The target is an acyl dehydratase from Rhodobacterales; the sequence may cover one domain of it. The binder is an 86-residue minibinder.

Target sequence: MFFEDFTMDFEFQTSSRKISKKEILNFALEWDPQSFHIDEVAAQQSPYGGIIASGWQTLLVAFKLILDTKLFSESSIGSPGMNYVKWILPVRPDNSLQVFGKVVSCKKSKSKPDRGFVNIAYSVIRNKDELVCSYEATHLLWCRNN
Starting binder sequence: GELPTEALVEAIRAYLDRGPEAPPARFRARAPDGVPVSLTILPFGGRWQLFVIRVRDDEPSAEQEVLTADEVLAYVRRERFRYVPN

A model of the two together, with the target as the first chain:
């Protein structure tokens, strides 16, 4: 899809994906080696009561699920940023994640009329009924006939 | 058990009265057609962000709105959500 196809209030959803304990530990050992992500005993004594995924891993899994929709594959020029990220609930071993997106802003570039900015509010949901993360990302997209 | 919509409105009102420093809150409900509903509410830029997750036949759908406190309560009343307390 191109910039013009992302109208206000356009909604979409991804497939769901399970996050294994092995991948939680492997990611955290390299990128986020805090005790409640890597050490079973320390995590059990933490406020989380067990191993949880890094919040950064949750964002990367969400992003991959979004890319797998192919909605951005022909038009994406990247992203200038995110307006907010809020981690609300922990992601635990064997949780399934799914993403829902809603277009909340569309603005053609003032300086470059062959592209535009689309802001999408994302809801990352575990196990079909619990919100774990809310964020808004800006997508820079080609116009269809540039 | 389920409680009437007004019980959910009062539980949400008590939460909203905590103000902009309140942590995210979750409420379980049912729609009038019996579909399970999960509500998440959190402060958002002087207003409130409301997430509504419905699970119909094991398929989730999610909506989100940025609303004033009064608009959150009106939304819950309009949808006639019944409260499923923990």
């Amino acid at each position: 899809m191109f910039f013009e196809d992302f109208t206000m209030d356009f909604e979409f959803q991804t497939s769901s994906r399970k996050i294994s304990k092995k991948e939680i530990l492997n990611f955290a050992l390299e990128w986020d080696p805090q005790s409640f992500h890597i050490d079973e005993v320390a995590a059990q004594q933490s406020p989380y009561g067990g191993i949880i995924a890094s919040g950064w891993q949750t964002l990367l899994v969400a992003f991959k699920l979004i890319l797998d929709t192919k909605l951005f594959s022909e038009s994406s020029i990247g992203s200038p940023g995110m307006n907010y990220v809020k981690w609300i609930l922990p992601v635990r071993p064997d949780n399934s994640l799914q993403v829902f997106g809603k277009v909340v802003s569309c603005k053609k570039s003032k300086s470059k009329p062959d592209r535009g900015f689309v802001n999408i509010a994302y809801s990352v949901i575990r196990n079909k009924d619990e919100l774990v993360c809310s964020y808004e990302a800006t997508h820079l997209l080609w116009c269809r006939n540039n | 058990g389920e409680l009437p919509t007004e019980a959910l409105v009062e539980a949400i009102r008590a939460y909203l009265d905590r103000g902009p420093e309140a942590p995210p809150a979750r409420f379980r409900a049912r729609a009038p057609d019996g579909v399970p509903v999960s509500l998440t509410i959190l402060p958002f830029g002087g207003r409130w962000q409301l997430f509504v997750i419905r699970v119909r036949d094991d398929e989730p759908s999610a909506e989100q709105e940025v609303l004033t406190a009064d608009e959150v309560l009106a939304y819950v009343r309009r949808e006639r959500f019944r409260y499923v307390p923990n």

The structures and rankings described here all came from computation, not from laboratory measurement. Each candidate was compared with the template, meaning the best-ranked design up to that point.

The site on the target is a patch of strands and loops with mixed chemistry. I88, L89, F100, I125 and L131 offer greasy surface. K86, K102 and K128 bring positive charge, D129 and E130 negative charge, and Y84, Q98, S123 and S134 add polar groups.

The starting binder met this patch mostly with its strands. Its L42 lay against target K86, F44 against Y84, and F51 against S123, L131 and S134. Its charged residues were paired too: R26 with target E130, D58 with K128, and E65 with K102.

## Candidate 1: I53V and D58H

I53, on the binder's third strand, lay against target I125, D129 and E130. D58, in a loop, formed a salt bridge with target K128 and a hydrogen bond to it through its own backbone. I53V trimmed a greasy side chain, while D58H removed an acid. The candidate ranked worse, and the template was kept. The model gave no reliable placement for the altered binder, so its new contacts cannot be read. Losing the negative charge opposite K128 may have contributed, but the two mutations were not separated.

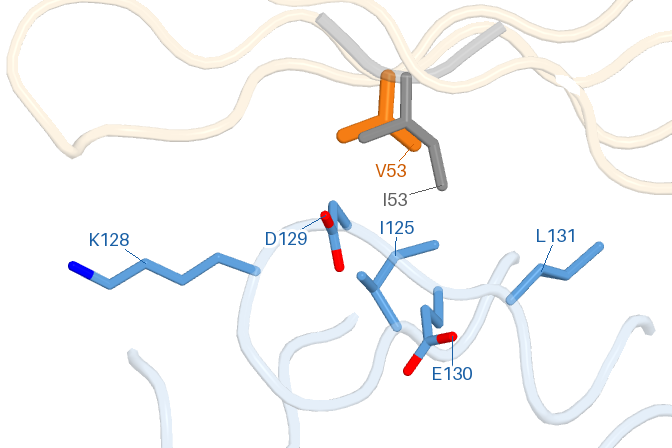
Close-up of I53V near target I125, K128, D129, E130 and L131, with the old side chain gray, the new one orange and the target's residues blue. Each close-up shows one of several predicted models, with close polar atoms joined by dashes; the text goes by what most predictions agree on, which may be fewer bonds.

## Candidate 2: P24R, D58S and P60T

This candidate changed two prolines and the same loop acid. P24 rested on target I88, P60 sat against F100 and K128, and D58 made its charged pairing with K128. The modelled interface deteriorated greatly, and none of the three mutations was carried forward. Again the predicted position was too uncertain to give contacts. Serine is neutral, so the pairing with K128 was probably lost, though the share of each mutation is unknown.

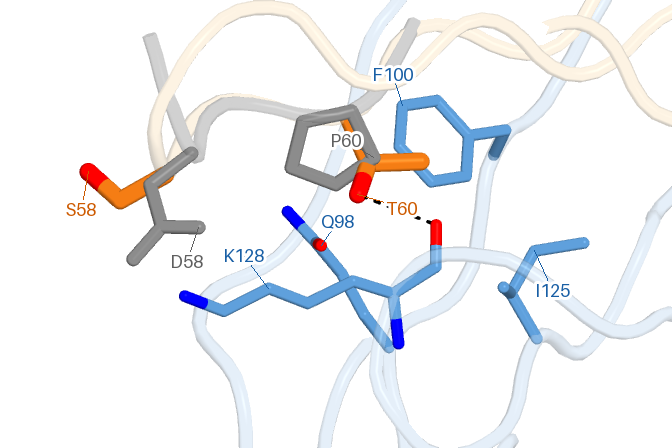
Close-up of P60T and D58S with target Q98, F100, I125 and K128.

## Candidate 3: R26H

R26, on the binder's first strand, lay over target L89 and paired with E130, but it also sat near R126, a like charge. R26H was tested alone. It ranked about level with the template, which stayed in place. H26 still covered L89 but had neither the salt bridge nor the close like charge, and D58 no longer formed its salt bridge with K128. Perhaps losing an attraction and a repulsion together roughly balanced out.

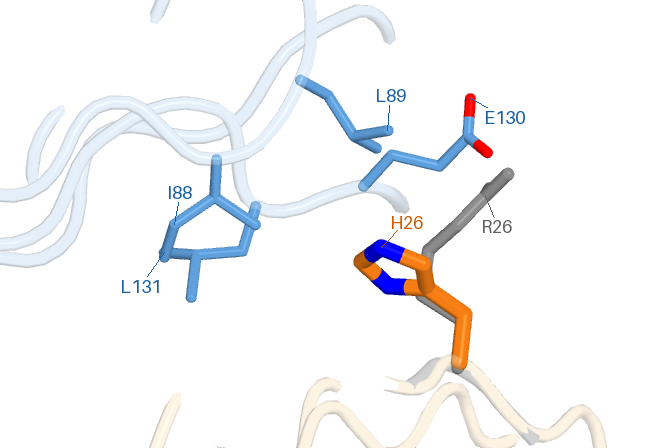
Close-up of R26H with target I88, L89, E130 and L131.

## Candidate 4: L42G, I53G and Q64I

L42 covered target K86, and I53 lay against I125, D129 and E130. Q64, on the fourth strand, hydrogen-bonded through its side chain to S123 and to the backbone of A121, and through its own backbone to K102. Two of these residues became glycine and the third isoleucine. The candidate ranked far worse, so the template did not change. No trustworthy arrangement emerged from the model. Glycine has no side chain to cover a neighbor, which probably hurt at 42 and 53, but Q64I cannot be judged from this combination.

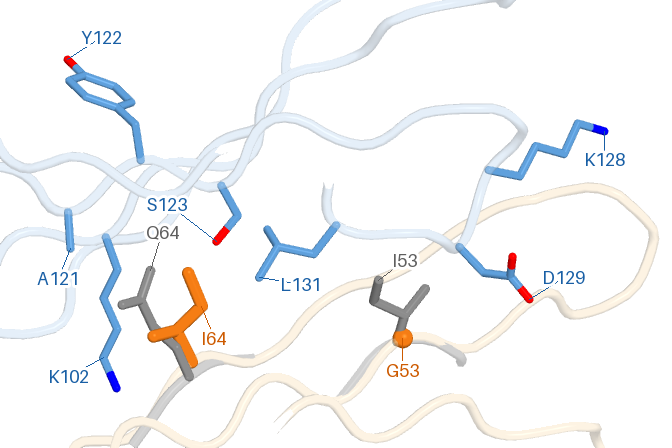
Close-up of Q64I and I53G with target K102, A121, Y122, S123, K128, D129 and L131.

## Candidate 5: Q49R and D58N

Q49, on the third strand, hydrogen-bonded to target Y84, and D58 kept its pairing with K128. Q49R introduced a positive charge; D58N kept a similar size but dropped the negative one. The candidate ranked worse than the template, and both mutations were set aside. The pose was once more too unsure to interpret. The neutral N58 could not form a salt bridge with K128, a plausible part of the decline, while the effect of R49 remained unresolved.

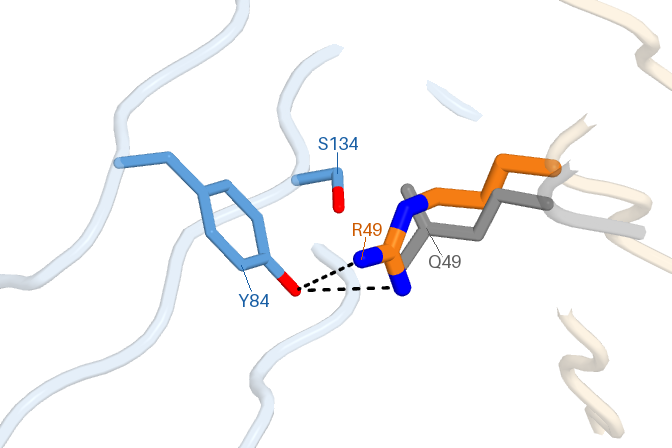
Close-up of Q49R with target Y84 and S134.

## Candidate 6: F44H and A62L

F44, on the second strand, lay against target Y84. A62, on the fourth, made a small contact with F100. F44H exchanged one aromatic ring for a more polar one, and A62L enlarged a greasy side chain. This candidate ranked better and became the template, carrying both mutations forward. H44 stayed against Y84 and gained a hydrogen bond to K86, while L62 reached S123 as well as F100. E65 lost its salt bridge with K102 in this model. The larger L62 probably covered more surface, but the pair was never split, so neither mutation can claim the gain.

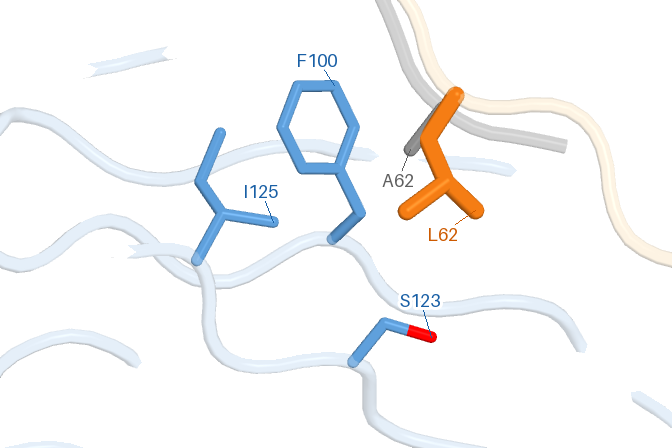
Close-up of A62L with target F100, S123 and I125.

## Candidate 7: Q64M

In the new template, Q64 hydrogen-bonded to target S123. Q64M replaced this polar side chain with a greasy one and was the only change. The modelled interface improved, and M64 entered the template. The bond to S123 disappeared, while the backbone of M64 hydrogen-bonded to K102. Trading one hydrogen bond for another does not clearly explain the improvement, but here the gain does belong to a single mutation.

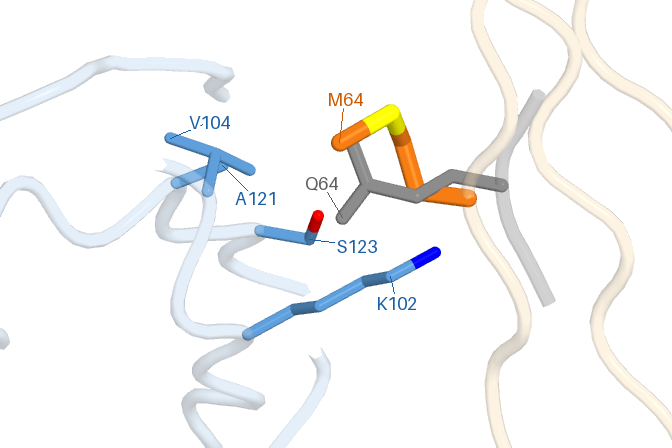
Close-up of Q64M with target K102, V104, A121 and S123.

## Candidate 8: D58E

D58 still held target K128 through a salt bridge, a backbone hydrogen bond and side-chain contact. D58E kept the negative charge on a longer side chain. The ranking hardly moved, and D58 was retained. E58 preserved both the salt bridge and the backbone hydrogen bond, though not the closer side-chain contact. Retaining the charge probably kept the two designs level.

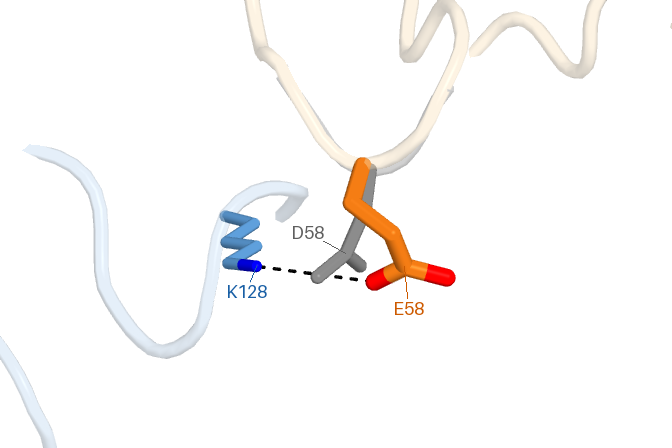
Close-up of D58E with target K128.

## Candidate 9: P24M

P24, in a loop near the edge of the site, rested against target I88. P24M put a longer, flexible side chain there, with nothing else altered. The candidate ranked worse, and P24 stayed in the template. M24 actually touched both I88 and L89, so the contacts do not explain the decline. More contact did not mean a better prediction here.

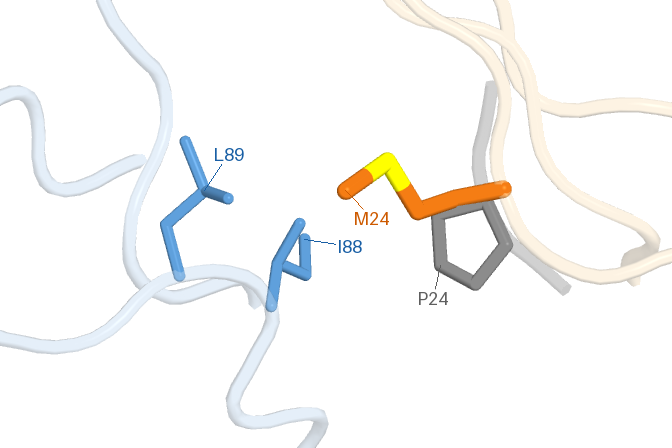
Close-up of P24M with target I88 and L89.

## Candidate 10: R18Q, R26Q and T40F

R18, on the binder's helix, had no lasting contact with the target. R26 covered L89 and paired with E130 while lying close to R126. T40, on the second strand, touched L131. The first two became neutral glutamines, and T40 became a large aromatic. The candidate ranked better, and all three mutations passed into the template. F40 spread over I88, L89, E130 and L131, whereas Q26 made only fleeting contacts and Q18 none that lasted. S38 gained contact with D129, but I53 lost I125 and E130. The broad greasy surface of F40 probably helped, though the three mutations were never tested apart.

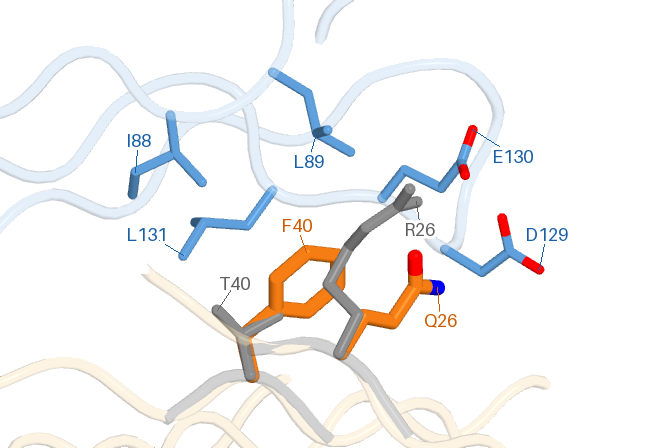
Close-up of T40F and R26Q with target I88, L89, D129, E130 and L131.

## Candidate 11: S38E and S61F

S38, on the second strand, lay against target D129 and hydrogen-bonded to its backbone. S61, on the fourth, only grazed F100. S38E added a negative charge, and S61F a large aromatic. The candidate ranked worse, leaving the template unchanged. E38 sat beside the like-charged D129, while F61 still made only slight contact with F100. R28 also lost its salt bridges with D129 and E130, although Q26 gained a hydrogen bond to E130 and V55 touched K128. Repulsion between E38 and D129 is a likely factor, but S61F was changed at the same time.

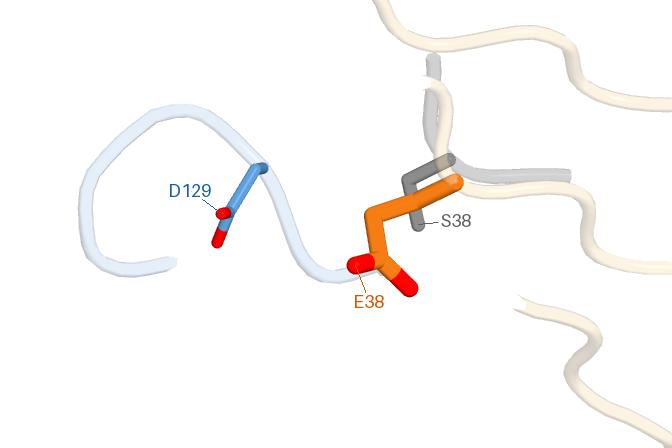
Close-up of S38E with target D129.

## Candidate 12: Q49M, I53T and E65R

Q49 hydrogen-bonded to target Y84, I53 lay on D129, and E65 paired with K102. The mutations made position 49 greasy, position 53 more polar and position 65 positive. The modelled interface deteriorated sharply, and the template remained as before. M49 still touched Y84, and T53 gained a hydrogen bond to the backbone of D129, but R65 held no stable contact. S38 lost its contacts with D129, and P60 lost I125, while L62 gained I125. Reversing the charge opposite K102 is a reasonable suspect, though the mutations came together.

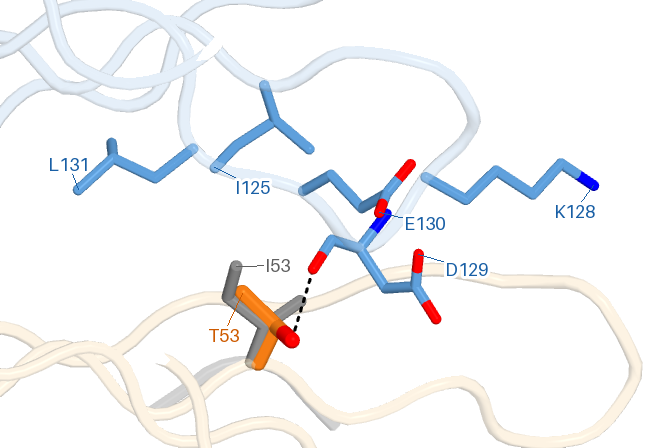
Close-up of I53T with target I125, K128, D129, E130 and L131.

## Candidate 13: L42A, Q49E and S61M

L42 covered target K86, Q49 hydrogen-bonded to Y84, and S61 brushed F100. L42A shortened a greasy side chain, Q49E added a negative charge, and S61M added greasy bulk. This candidate ranked far below the template, and nothing was carried forward. E49 gained a salt bridge with K86 and hydrogen bonds to Y84 and S134, yet A42 lost its hold on the target and M61 added little. S38 also lost its contact with D129. The small A42 may have left K86 poorly covered, but the individual effects were not isolated.

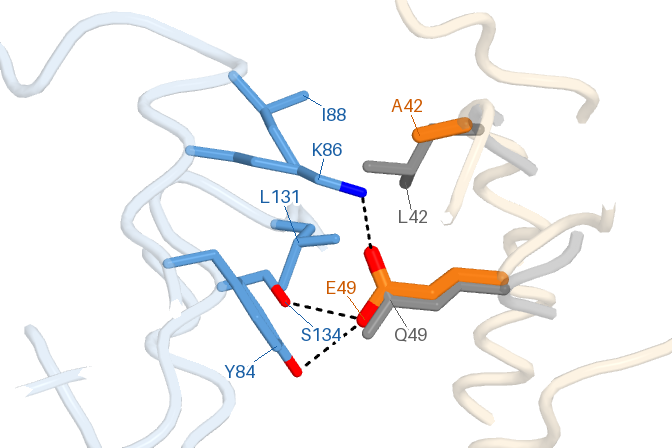
Close-up of Q49E and L42A with target Y84, K86, I88, L131 and S134.

## Candidate 14: F40Y

F40 lay across target I88, L89, E130 and L131. F40Y kept the aromatic ring and added a hydroxyl group, with no other mutation. The two designs ranked about equally, and F40 was retained. Y40 gave up I88 but gained a hydrogen bond to the backbone of L131; S38 lost its contact with D129. The shared aromatic ring probably accounts for the similar result.

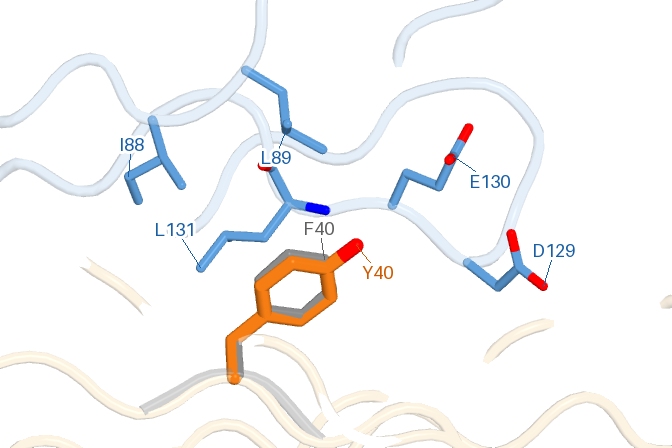
Close-up of F40Y with target I88, L89, D129, E130 and L131.

## Candidate 15: S38R and P60Y

S38 contacted target D129, including a hydrogen bond to its backbone, and P60 lay against F100, I125 and K128. S38R brought a positive charge toward the acids, while P60Y introduced a larger aromatic. The candidate ranked far worse, so the template kept S38 and P60. R38 formed salt bridges with D129 and E130, but R28 lost its own with the same two residues. Y60 kept the old contacts and added Q98, while D58 lost its backbone hydrogen bond to K128. The new arginine seems to have replaced an existing charge pairing rather than added one, which still does not explain so large a drop.

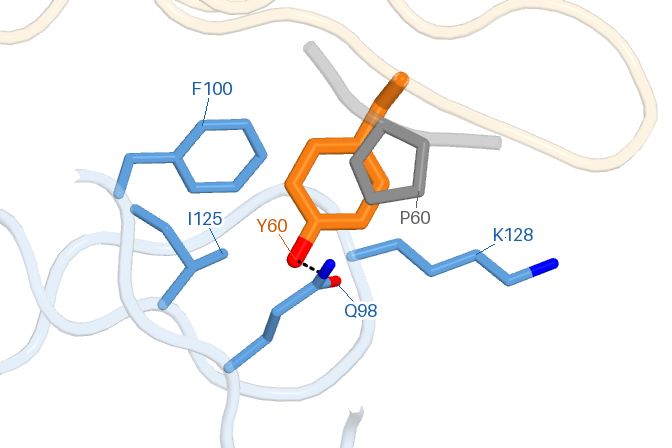
Close-up of P60Y with target Q98, F100, I125 and K128.

## Candidate 16: P60L and S61A

P60 again covered target F100, I125 and K128, and S61 grazed F100. P60L enlarged a greasy side chain, while S61A removed a polar group. The candidate ranked far worse and was not adopted. L60 kept F100 and K128 but lost I125, which L62 picked up; A61 had no lasting contact, and E65 lost its salt bridge with K102. That lost charge pairing may have contributed, but the contacts do not settle how much either mutation mattered.

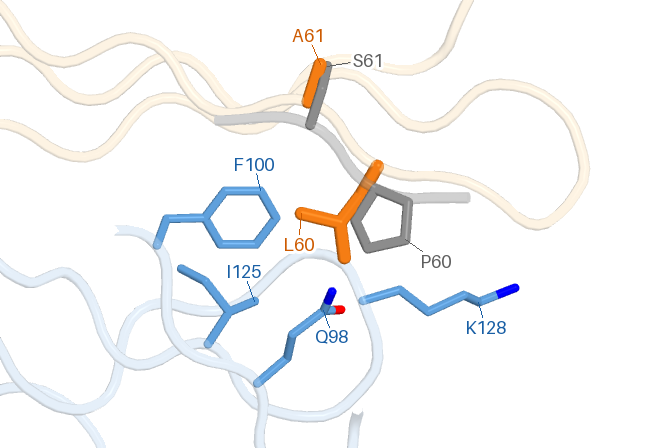
Close-up of P60L and S61A with target Q98, F100, I125 and K128.

## The final design

The overall best was candidate 10. It ranked far better than the starting design and carried R18Q, R26Q, T40F, F44H, A62L and Q64M. Its interface was modelled with confidence, but whether it truly binds is unknown.

Final binder sequence: GELPTEALVEAIRAYLDQGPEAPPAQFRARAPDGVPVSLFILPHGGRWQLFVIRVRDDEPSLEMEVLTADEVLAYVRRERFRYVPN

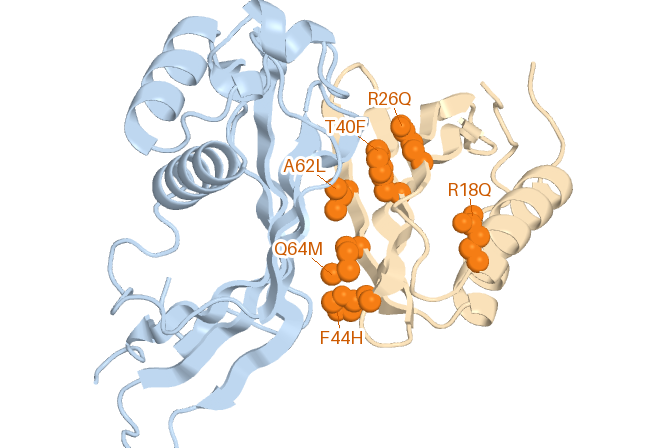
The whole final complex, with the target pale blue, the binder pale orange and the side chains that differ from the start shown as orange spheres.

## What this target wants from a binder

The predictions favor a broad aromatic at binder position 40, over target I88, L89, E130 and L131. Phenylalanine and tyrosine ranked alike there, although phenylalanine arrived with two other mutations. They also favor greasy side chains at 62, near F100 and S123, and at 64, beside K102. Only Q64M was shown to help by itself; A62L came with F44H, whose histidine touched Y84 and K86.

Charge should complement the target. An acid at 58 suits K128: aspartate and glutamate ranked alike, while every candidate with a neutral residue or histidine there fell, always alongside other mutations. E65 opposite K102 and R28 opposite D129 and E130 look worth keeping, with less direct evidence. At 38, small polar serine is the safer choice, since the candidates with glutamate and arginine both declined, each with a second mutation present.

L42, Q49 and I53 are also best left alone on present evidence, though none was tested singly. Proline looks preferable at 24, where methionine alone ranked worse, and at 60, where threonine, tyrosine and leucine all appeared in candidates that fell far. The predictions advise against shrinking the greasy contacts, placing like charges together, or assuming that an added contact will improve the whole interface.